Scientist: This site mixes aromatic and aliphatic side chains with charged ones, across strands and loops. How does a small protein cover the greasy parts while accommodating the charges? The target is a laminin G domain-containing protein from Lymnaeoidea, possibly just one domain of it, and the design is an 81-residue minibinder.

Target: MEFIIALLVSLFTVSTTRGQDSDGGESHCFSFPGDTFLQFDFNNFNNSNDIYFSLKFKTRESNSVILYSRGSGTHYDDEAVFIRNGKVGYHLFNTSPTGVEGYFGAFFIGNELVNTNEWVTLHVYRMYRDVNSRQRRVHPKTGFAVEIQGVQHEYVDHLVRTDISLSNSIFIGGYSQPLSSTIKRFVGQIRDIREHSNGLAFETPTLNFMASVQTFCSEDSEVEPN

Starting binder: MIDMDAALADLREVDASDADDASRTFNSAGLRVTVSKDRIGRGLVFVLTVADRSGKPLPNQAIRAPSLDDFRRRFEAQFGA

Structure prediction before any mutation:
Amino acid sequence: MEFIIALLVSLFTVSTTRGQDSDGGESHCFSFPGDTFLQFDFNNFNNSNDIYFSLKFKTRESNSVILYSRGSGTHYDDEAVFIRNGKVGYHLFNTSPTGVEGYFGAFFIGNELVNTNEWVTLHVYRMYRDVNSRQRRVHPKTGFAVEIQGVQHEYVDHLVRTDISLSNSIFIGGYSQPLSSTIKRFVGQIRDIREHSNGLAFETPTLNFMASVQTFCSEDSEVEPN
Amino acid sequence: MIDMDAALADLREVDASDADDASRTFNSAGLRVTVSKDRIGRGLVFVLTVADRSGKPLPNQAIRAPSLDDFRRRFEAQFGA
Repeated sequence: MEFIIALLVSLFTVSTTRGQDSDGGESHCFSFPGDTFLQFDFNNFNNSNDIYFSLKFKTRESNSVILYSRGSGTHYDDEAVFIRNGKVGYHLFNTSPTGVEGYFGAFFIGNELVNTNEWVTLHVYRMYRDVNSRQRRVHPKTGFAVEIQGVQHEYVDHLVRTDISLSNSIFIGGYSQPLSSTIKRFVGQIRDIREHSNGLAFETPTLNFMASVQTFCSEDSEVEPN
Repeated sequence: MIDMDAALADLREVDASDADDASRTFNSAGLRVTVSKDRIGRGLVFVLTVADRSGKPLPNQAIRAPSLDDFRRRFEAQFGA
């Protein structure tokens, strides 16, 4: 009896994968076993534009990569969202010599523990005005916020930035090379990845490294039956 | 007032460390000063933070810089006379 139910759940999971194309606000949940990552390439995306990501994650790990992007060629710009010692960090590394302190980049470490194996909502902002537009209203915001048990904790600045050079590839959970001696590839679950400024869809990755990330979360499929 | 030579000496030791998040703390001018680095990917930042004697942060005195040369310039601009 139990074996038959498990088999039916597996078949239903295949049907849920097809439902990834539905518009009803369907969310994807990715399970990261470790030593893996997802890559998303967006052909018509300019990663110097305003960016607003939101996602939910759940992990027990103290030191993990959440989101990463980097410049190509001779550009050394990097953008990383990570967990260090149980707390979310954000680093926008910009090597362009702007002469204004706030144009160097951004670096924030939050104060809240997020490796409690409970869902955390994460917002990531890199929003700045287009200096070539007289009608653009300045509302710059760079950094992140975490929502824990309905309470939002924000770590941002409001500096204008105009010289960011990042590629159009977004990496989730890790990168092809080690990013740190202490911060490892993600272990846990990430769901509801959304990008709000450019309309990027995080449904089908360009690369699932070694096909190791599961495109579902077991706990989501094990909702208590009534 | 904060001893720049002490901060730079500690930052050189921090930079030399294999740890991606190395730090050193010292006292200067009645303040508690922490210098550190953070490295992830190709990103590197050197950080100075200041707290009073009770340990309360003074965020207006923080410095963040992508290199030791840039740190020295920012320190001189903020604390130099």

Colleague: Every structure and binding outcome here is predicted, not measured. Each candidate carries replacements in the binder and is compared with the reference, the best design so far, initially the starting binder. The residues they touch belong to the target.

Scientist: What about R to K at position 42, with L to I at position 44?

Colleague: The binder's R42, in a loop, lies against R70, Y76 and D78, forms a salt bridge with D78, and hydrogen bonds to the backbone of G71, H75 and D77. Its L44 grazes H91 and F93. Predicted affinity decreases. K42 keeps only the Y76 contact and a backbone hydrogen bond to D78, while I44 meets F93. Lysine may fill this site less well than arginine's broad, flat tip, though either replacement could be responsible.

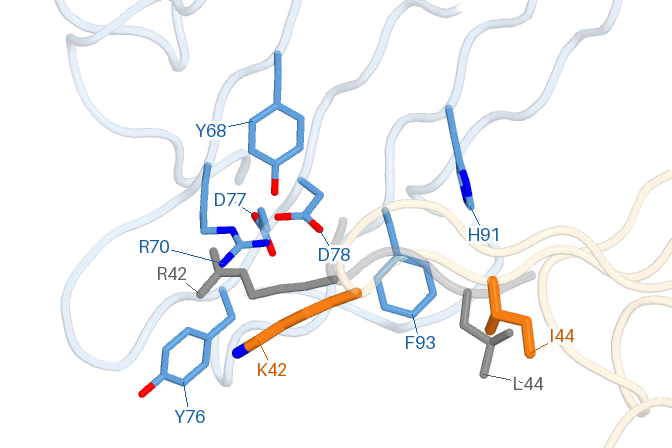
R to K at 42 and L to I at 44 near target Y76, D78 and F93, with old side chains gray, new ones orange and target residues blue. Each close-up shows one of several predicted models, with close polar atoms joined by dashes; only those that persist from model to model count as bonds in the text.

Scientist: And D to F at position 38?

Colleague: D38, on the binder's second strand, rests against R84 and F107 and forms a salt bridge with R84. This candidate is expected to be a stronger binder and becomes the reference. F38 touches F82, R84, F107 and I183. Covering that largely nonpolar patch probably outweighs losing the salt bridge and a hydrogen bond from binder D20 to S180.

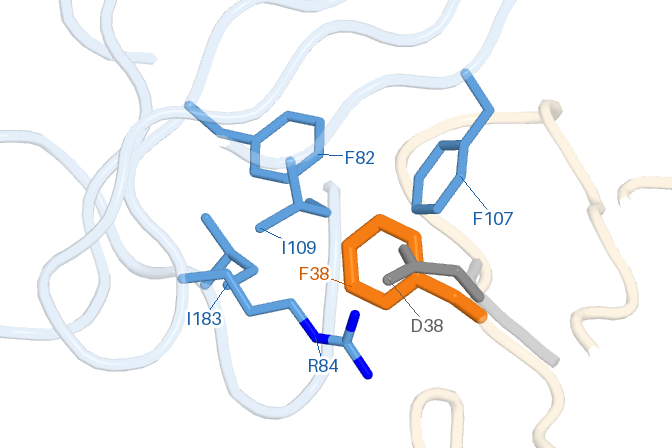
D to F at 38, with target F82, R84, F107 and I183.

Scientist: What does P to H at position 57 do?

Colleague: P57 sits in a binder loop with no lasting target contact. Predicted affinity is essentially unchanged, so the reference stays. Histidine finds no steady partner either, which likely explains the indifference.

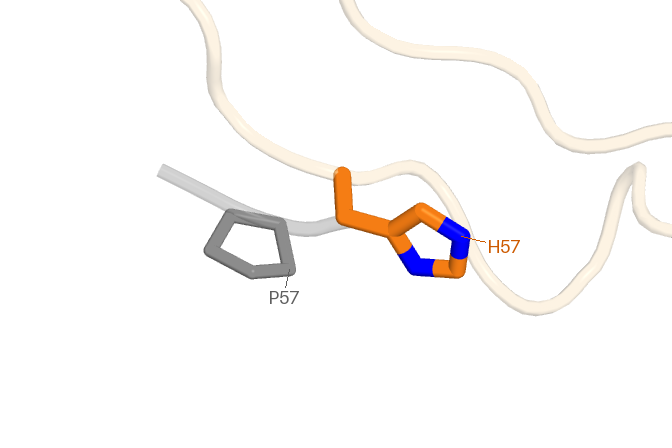
P to H at 57, with no target residue near enough to draw.

Scientist: Suppose we combine R to P at position 42 and L to F at position 44?

Colleague: Binder R42 has its network around Y76 and D78, and L44 only brushes H91 and F93. Predicted affinity decreases sharply, and no reliable bound arrangement emerges. Proline lacks an amide hydrogen and constrains the backbone, which could disrupt the loop's bond to D78, but phenylalanine might also crowd the interface.

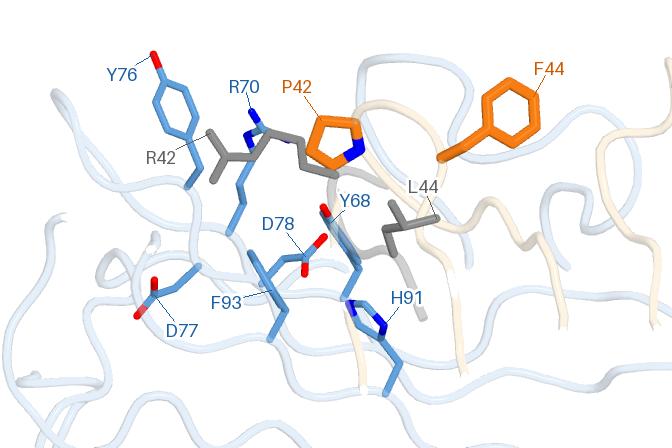
R to P at 42 and L to F at 44, with target Y76, D78, H91 and F93.

Scientist: How about D to L at position 21, plus R to I at position 42?

Colleague: D21, on the binder's first strand, forms a salt bridge with R84, while R42 pairs with D78. The candidate is expected to be a much weaker binder. L21 lies against R84 and T182, and I42 against Y76, D77, D78 and F93. These contacts apparently cannot make up for both salt bridges and arginine's side-chain hydrogen bonds, though the blame cannot be divided.

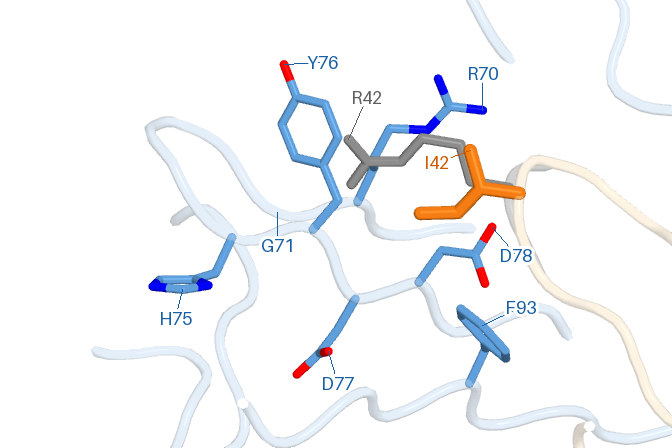
R to I at 42, with target Y76, D77, D78 and F93.

Scientist: What happens with R to E at position 39 and R to Y at position 74?

Colleague: Binder R39 skims L179 and S180, and binder R74, in the second helix, leans on Y103. Predicted affinity decreases. E39 hardly reaches S180, and Y74 touches G102 instead of Y103. The pair makes the binder more negative, but these modest contact changes offer no clear explanation.

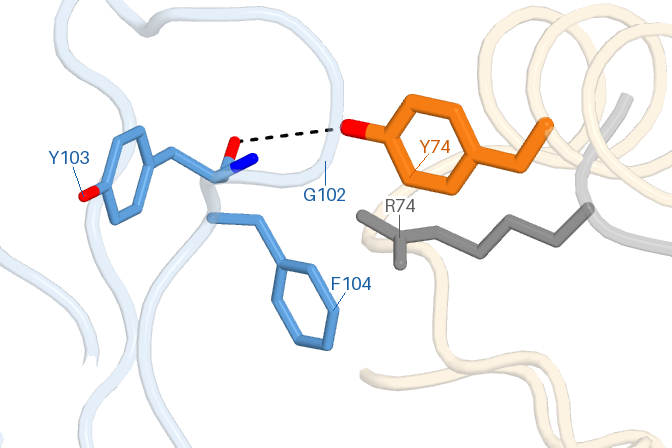
R to Y at 74, with target G102, Y103 and F104.

Scientist: And I to Q at position 40?

Colleague: I40, on the binder's second strand, nestles against A80, F82 and I183. A large decrease in affinity is predicted, with no dependable placement on the target. Those neighbors are all nonpolar, so burying glutamine's amide would probably cost it water contacts without supplying new partners.

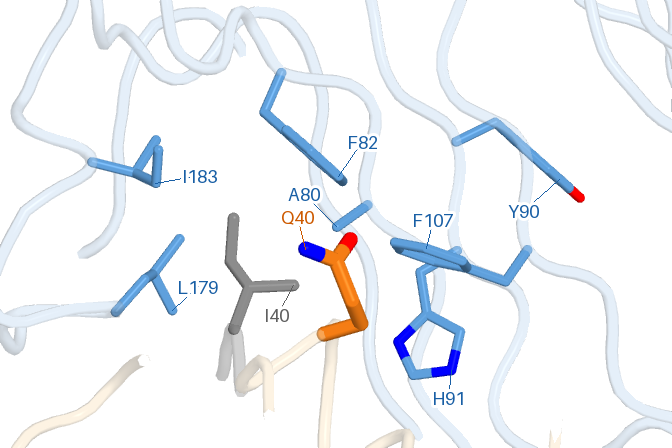
I to Q at 40, laid onto the earlier design's pose, with target A80, F82 and I183.

Scientist: What about G to R at position 43?

Colleague: G43, on the binder's third strand, makes only glancing contact with D78, H91 and F93. This one is expected to be a far weaker binder. R43 presses against F93, the binder shifts, and its R64 loses a hydrogen bond to the F107 backbone. There may be too little room for a large side chain, or the backbone may need glycine's flexibility.

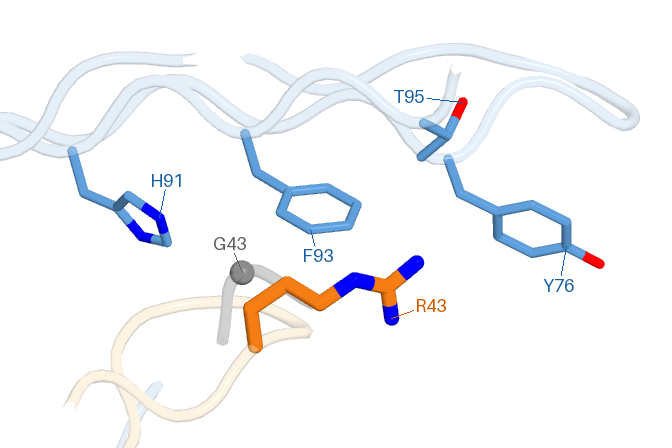
G to R at 43, with target Y76, H91 and F93.

Scientist: Take R to E at position 42 by itself.

Colleague: Binder R42 pairs with D78 but also sits near the like charge of target R70. With the replacement, predicted affinity decreases. E42 forms a salt bridge with R70 and touches Y76, D78 and F93, and the binder shifts. Putting a carboxylate beside D78 and losing the reach to G71 may cost more than the new pairing returns.

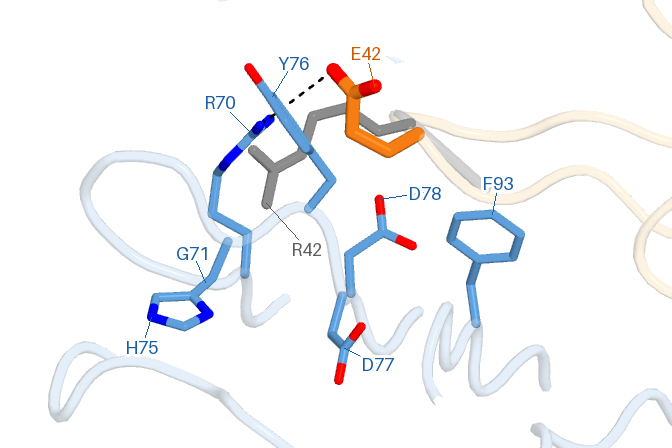
R to E at 42, with target R70, Y76, D78 and F93.

Scientist: And R to W at position 42?

Colleague: The starting point is the same arginine, spanning R70, Y76 and D78 and bonding to the target's loop backbone. Predicted affinity holds about level, and the reference keeps arginine. W42 covers R70, G71, Y76 and D78, retaining the backbone bond to D78, and binder G43 adds another. So the salt bridge seems dispensable when a large, flat side chain fills the space.

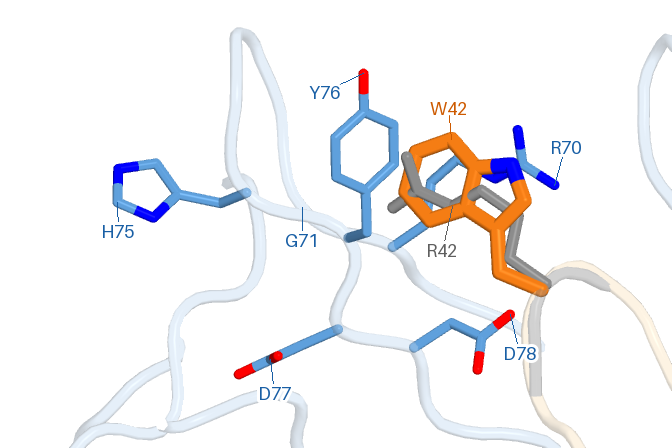
R to W at 42, with target R70, G71, Y76 and D78.

Scientist: What comes of D to E at position 21?

Colleague: Binder D21 makes its salt bridge with R84. The candidate is expected to bind about as well, and the reference stands. E21 preserves the bridge and also rests against R84, suggesting that either acid's length suits this spot.

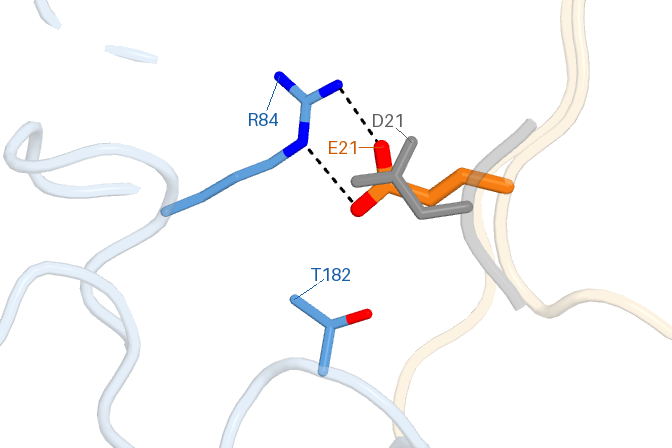
D to E at 21, with target R84 and T182.

Scientist: Consider D to L at position 20, together with V to F at position 45.

Colleague: D20, in a binder loop, hydrogen bonds to the S181 backbone, and V45, on the third strand, sits against H91 and F107. Predicted affinity decreases steeply. L20 touches S180 and bonds to S181 through its own backbone, while F45 still meets H91 and F107. But the binder moves, and its V47 and R64 lose their respective packing and hydrogen bond with F107. The ring may act as a wedge, although losing aspartate could matter too.

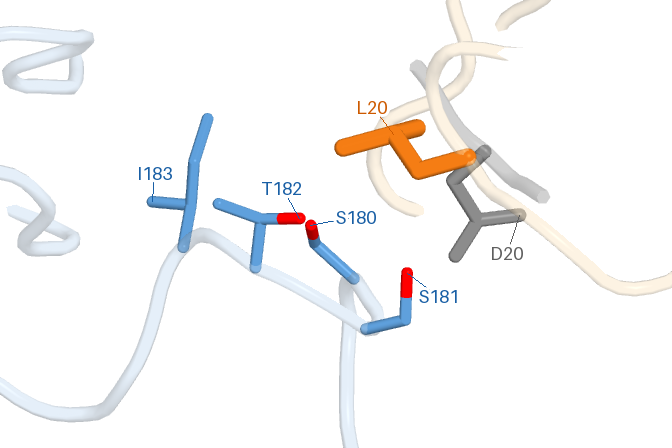
D to L at 20, with target S180, S181 and T182.

Scientist: What about F to E at position 38?

Colleague: Binder F38 covers F82, R84, F107 and I183. Expect a much weaker binder. E38 makes only a salt bridge with R84, and in the shifted complex binder D21 loses its own bridge and I40 leaves A80. As with aspartate, pairing the charge seems a poor substitute for covering the nonpolar patch.

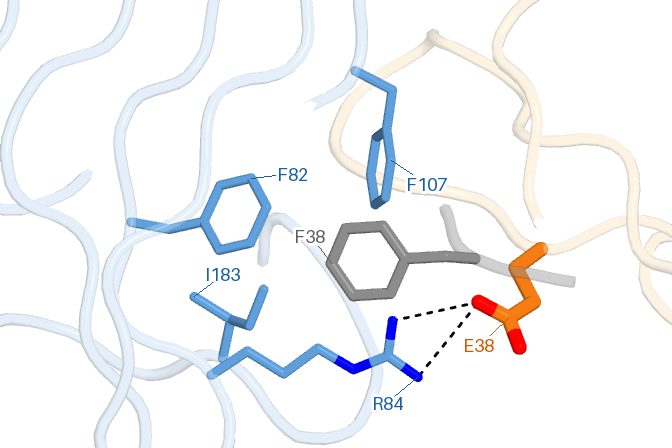
F to E at 38, with target F82, R84, F107 and I183.

Scientist: And S to Y at position 36, with R to K at position 64?

Colleague: S36, on the binder's second strand, has no stable contact. R64, on the fourth, lies against F107 and hydrogen bonds to its backbone. Predicted affinity increases, and both replacements join F38 in the new reference. Y36 settles against R84 and F107, while K64 preserves both of arginine's interactions. The added aromatic coverage is a plausible cause, but neither replacement is assessed alone.

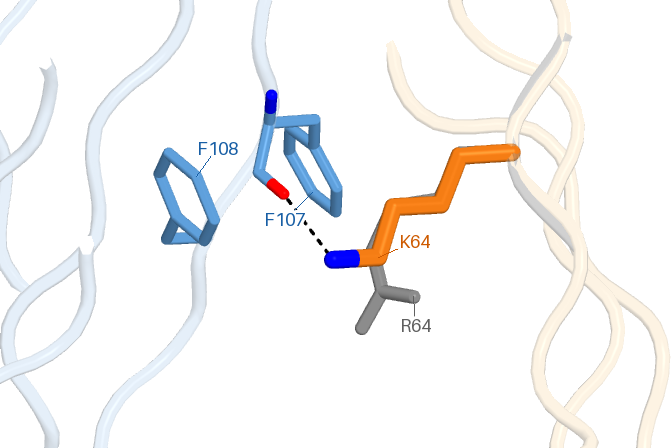
R to K at 64, with target F107 and F108.

Scientist: How does R to M at position 39 fare?

Colleague: Binder R39 has just marginal contact with L179 and S180. The candidate is expected to be a weaker binder. M39 is equally marginal, while binder Y36 loses contact with R84. Both replacements at 39 remove a positive charge, but the local contacts do not explain the decline.

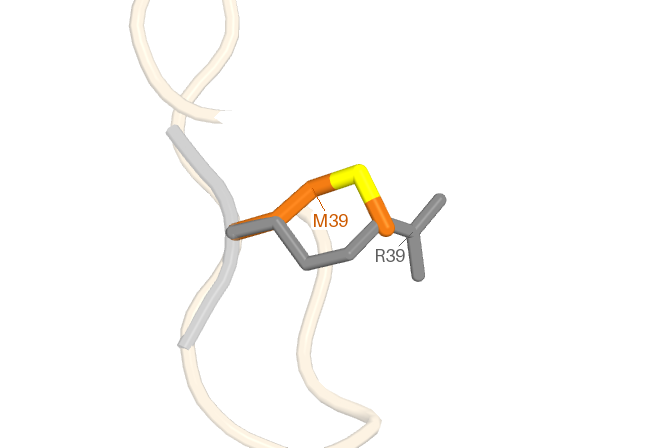
R to M at 39, with no target residue near enough to draw.

Scientist: What about G to Y at position 41, alongside R to Q at position 42?

Colleague: In this binder loop, G41 makes a backbone-to-backbone hydrogen bond with L179, and R42 engages R70, Y76 and D78. Predicted affinity decreases greatly. Y41 touches Y76, Y175 and Q177, and Q42 bonds to the Y76 backbone, but the L179 bond disappears. The binder shifts, pulling its I40 off A80 and F82. Either replacement may unseat the loop and its neighboring strand.

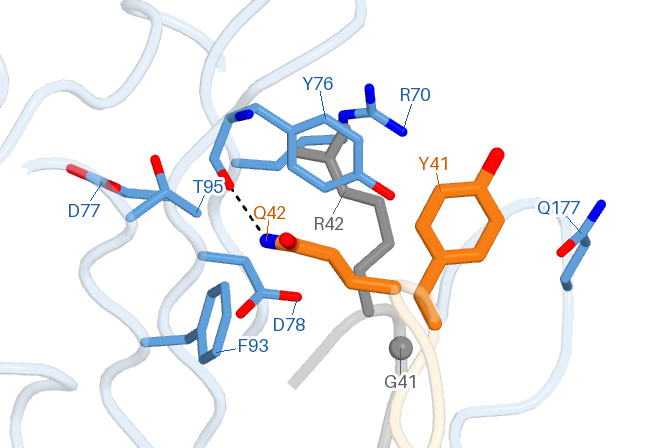
G to Y at 41 and R to Q at 42, with target Y76, D78, F93 and Q177.

Scientist: And V to Q at position 45?

Colleague: Binder V45 fits against H91 and F107. Here predicted affinity decreases. Q45 hydrogen bonds to H91 and the backbone of L92 and F104, but gives up F107, and binder K64 loses its bond to that residue's backbone. A compact nonpolar side chain seems to suit the surrounding interface better than these extra polar bonds.

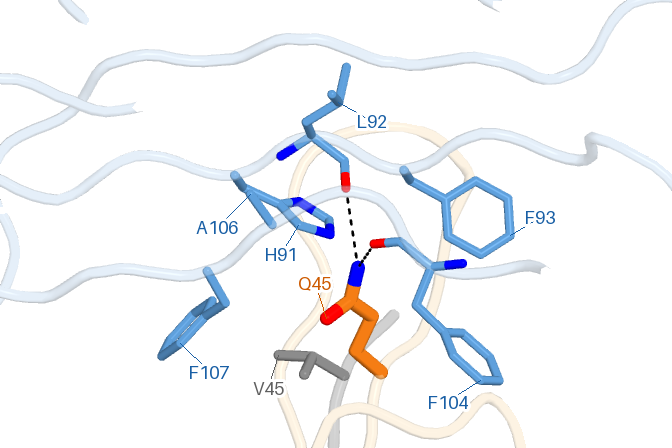
V to Q at 45, with target H91, L92, F104 and F107.

Scientist: What of I to L at position 40, with D to E at position 70?

Colleague: Binder I40 contacts A80, F82 and I183, while binder D70, in the second helix, has no consistent partner. Predicted affinity stays about the same, so neither is carried forward. L40 keeps all those contacts and adds L179, and E70 merely brushes E101 and G102. Unlike glutamine, leucine preserves the nonpolar character this spot appears to need.

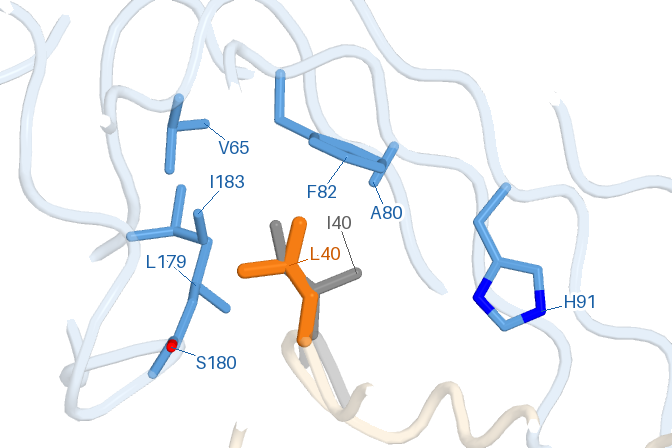
I to L at 40, with target A80, F82, L179 and I183.

Scientist: Which design is best overall?

Colleague: The one with D to F at position 38, S to Y at position 36 and R to K at position 64. It is expected to be a much stronger binder than the start, with a confidently predicted interface.

Its sequence is: MIDMDAALADLREVDASDADDASRTFNSAGLRVTVYKFRIGRGLVFVLTVADRSGKPLPNQAIKAPSLDDFRRRFEAQFGA

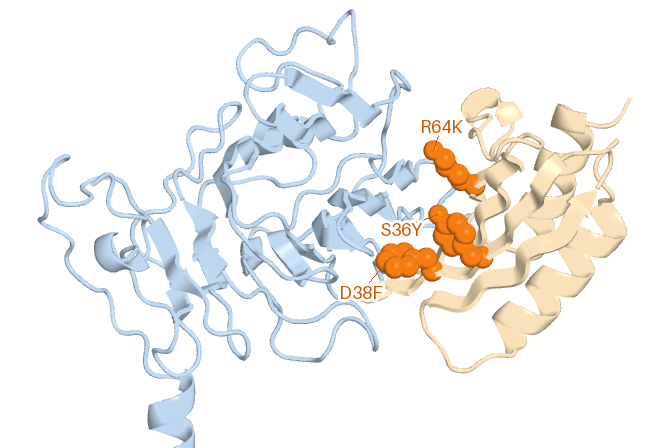
The final complex, with the target pale blue, the binder pale orange and side chains that differ from the start as orange spheres.

Scientist: So what does this target want from a binder?

Colleague: The predictions favor nonpolar coverage of target A80, F82, F107 and I183, with an aromatic ring at binder position 38 and isoleucine or leucine at 40. Tyrosine at 36, paired with lysine at 64, extends the coverage around R84 and F107, and valines at 45 and 47 also rest on F107. Position 42 suits a large, flat side chain, arginine or tryptophan, beside target Y76 and D78. Around the edge, the favored designs keep aspartate at 20 for target S181, an acid at 21 for R84, and arginine at 39.

The predictions discourage acids at 38 or 42 and glutamine at 40 or 45. They also argue against bulk in place of glycine at 43 and, less certainly, at 41 or 45. A new salt bridge or hydrogen bond is not expected to help if it displaces the packing around it.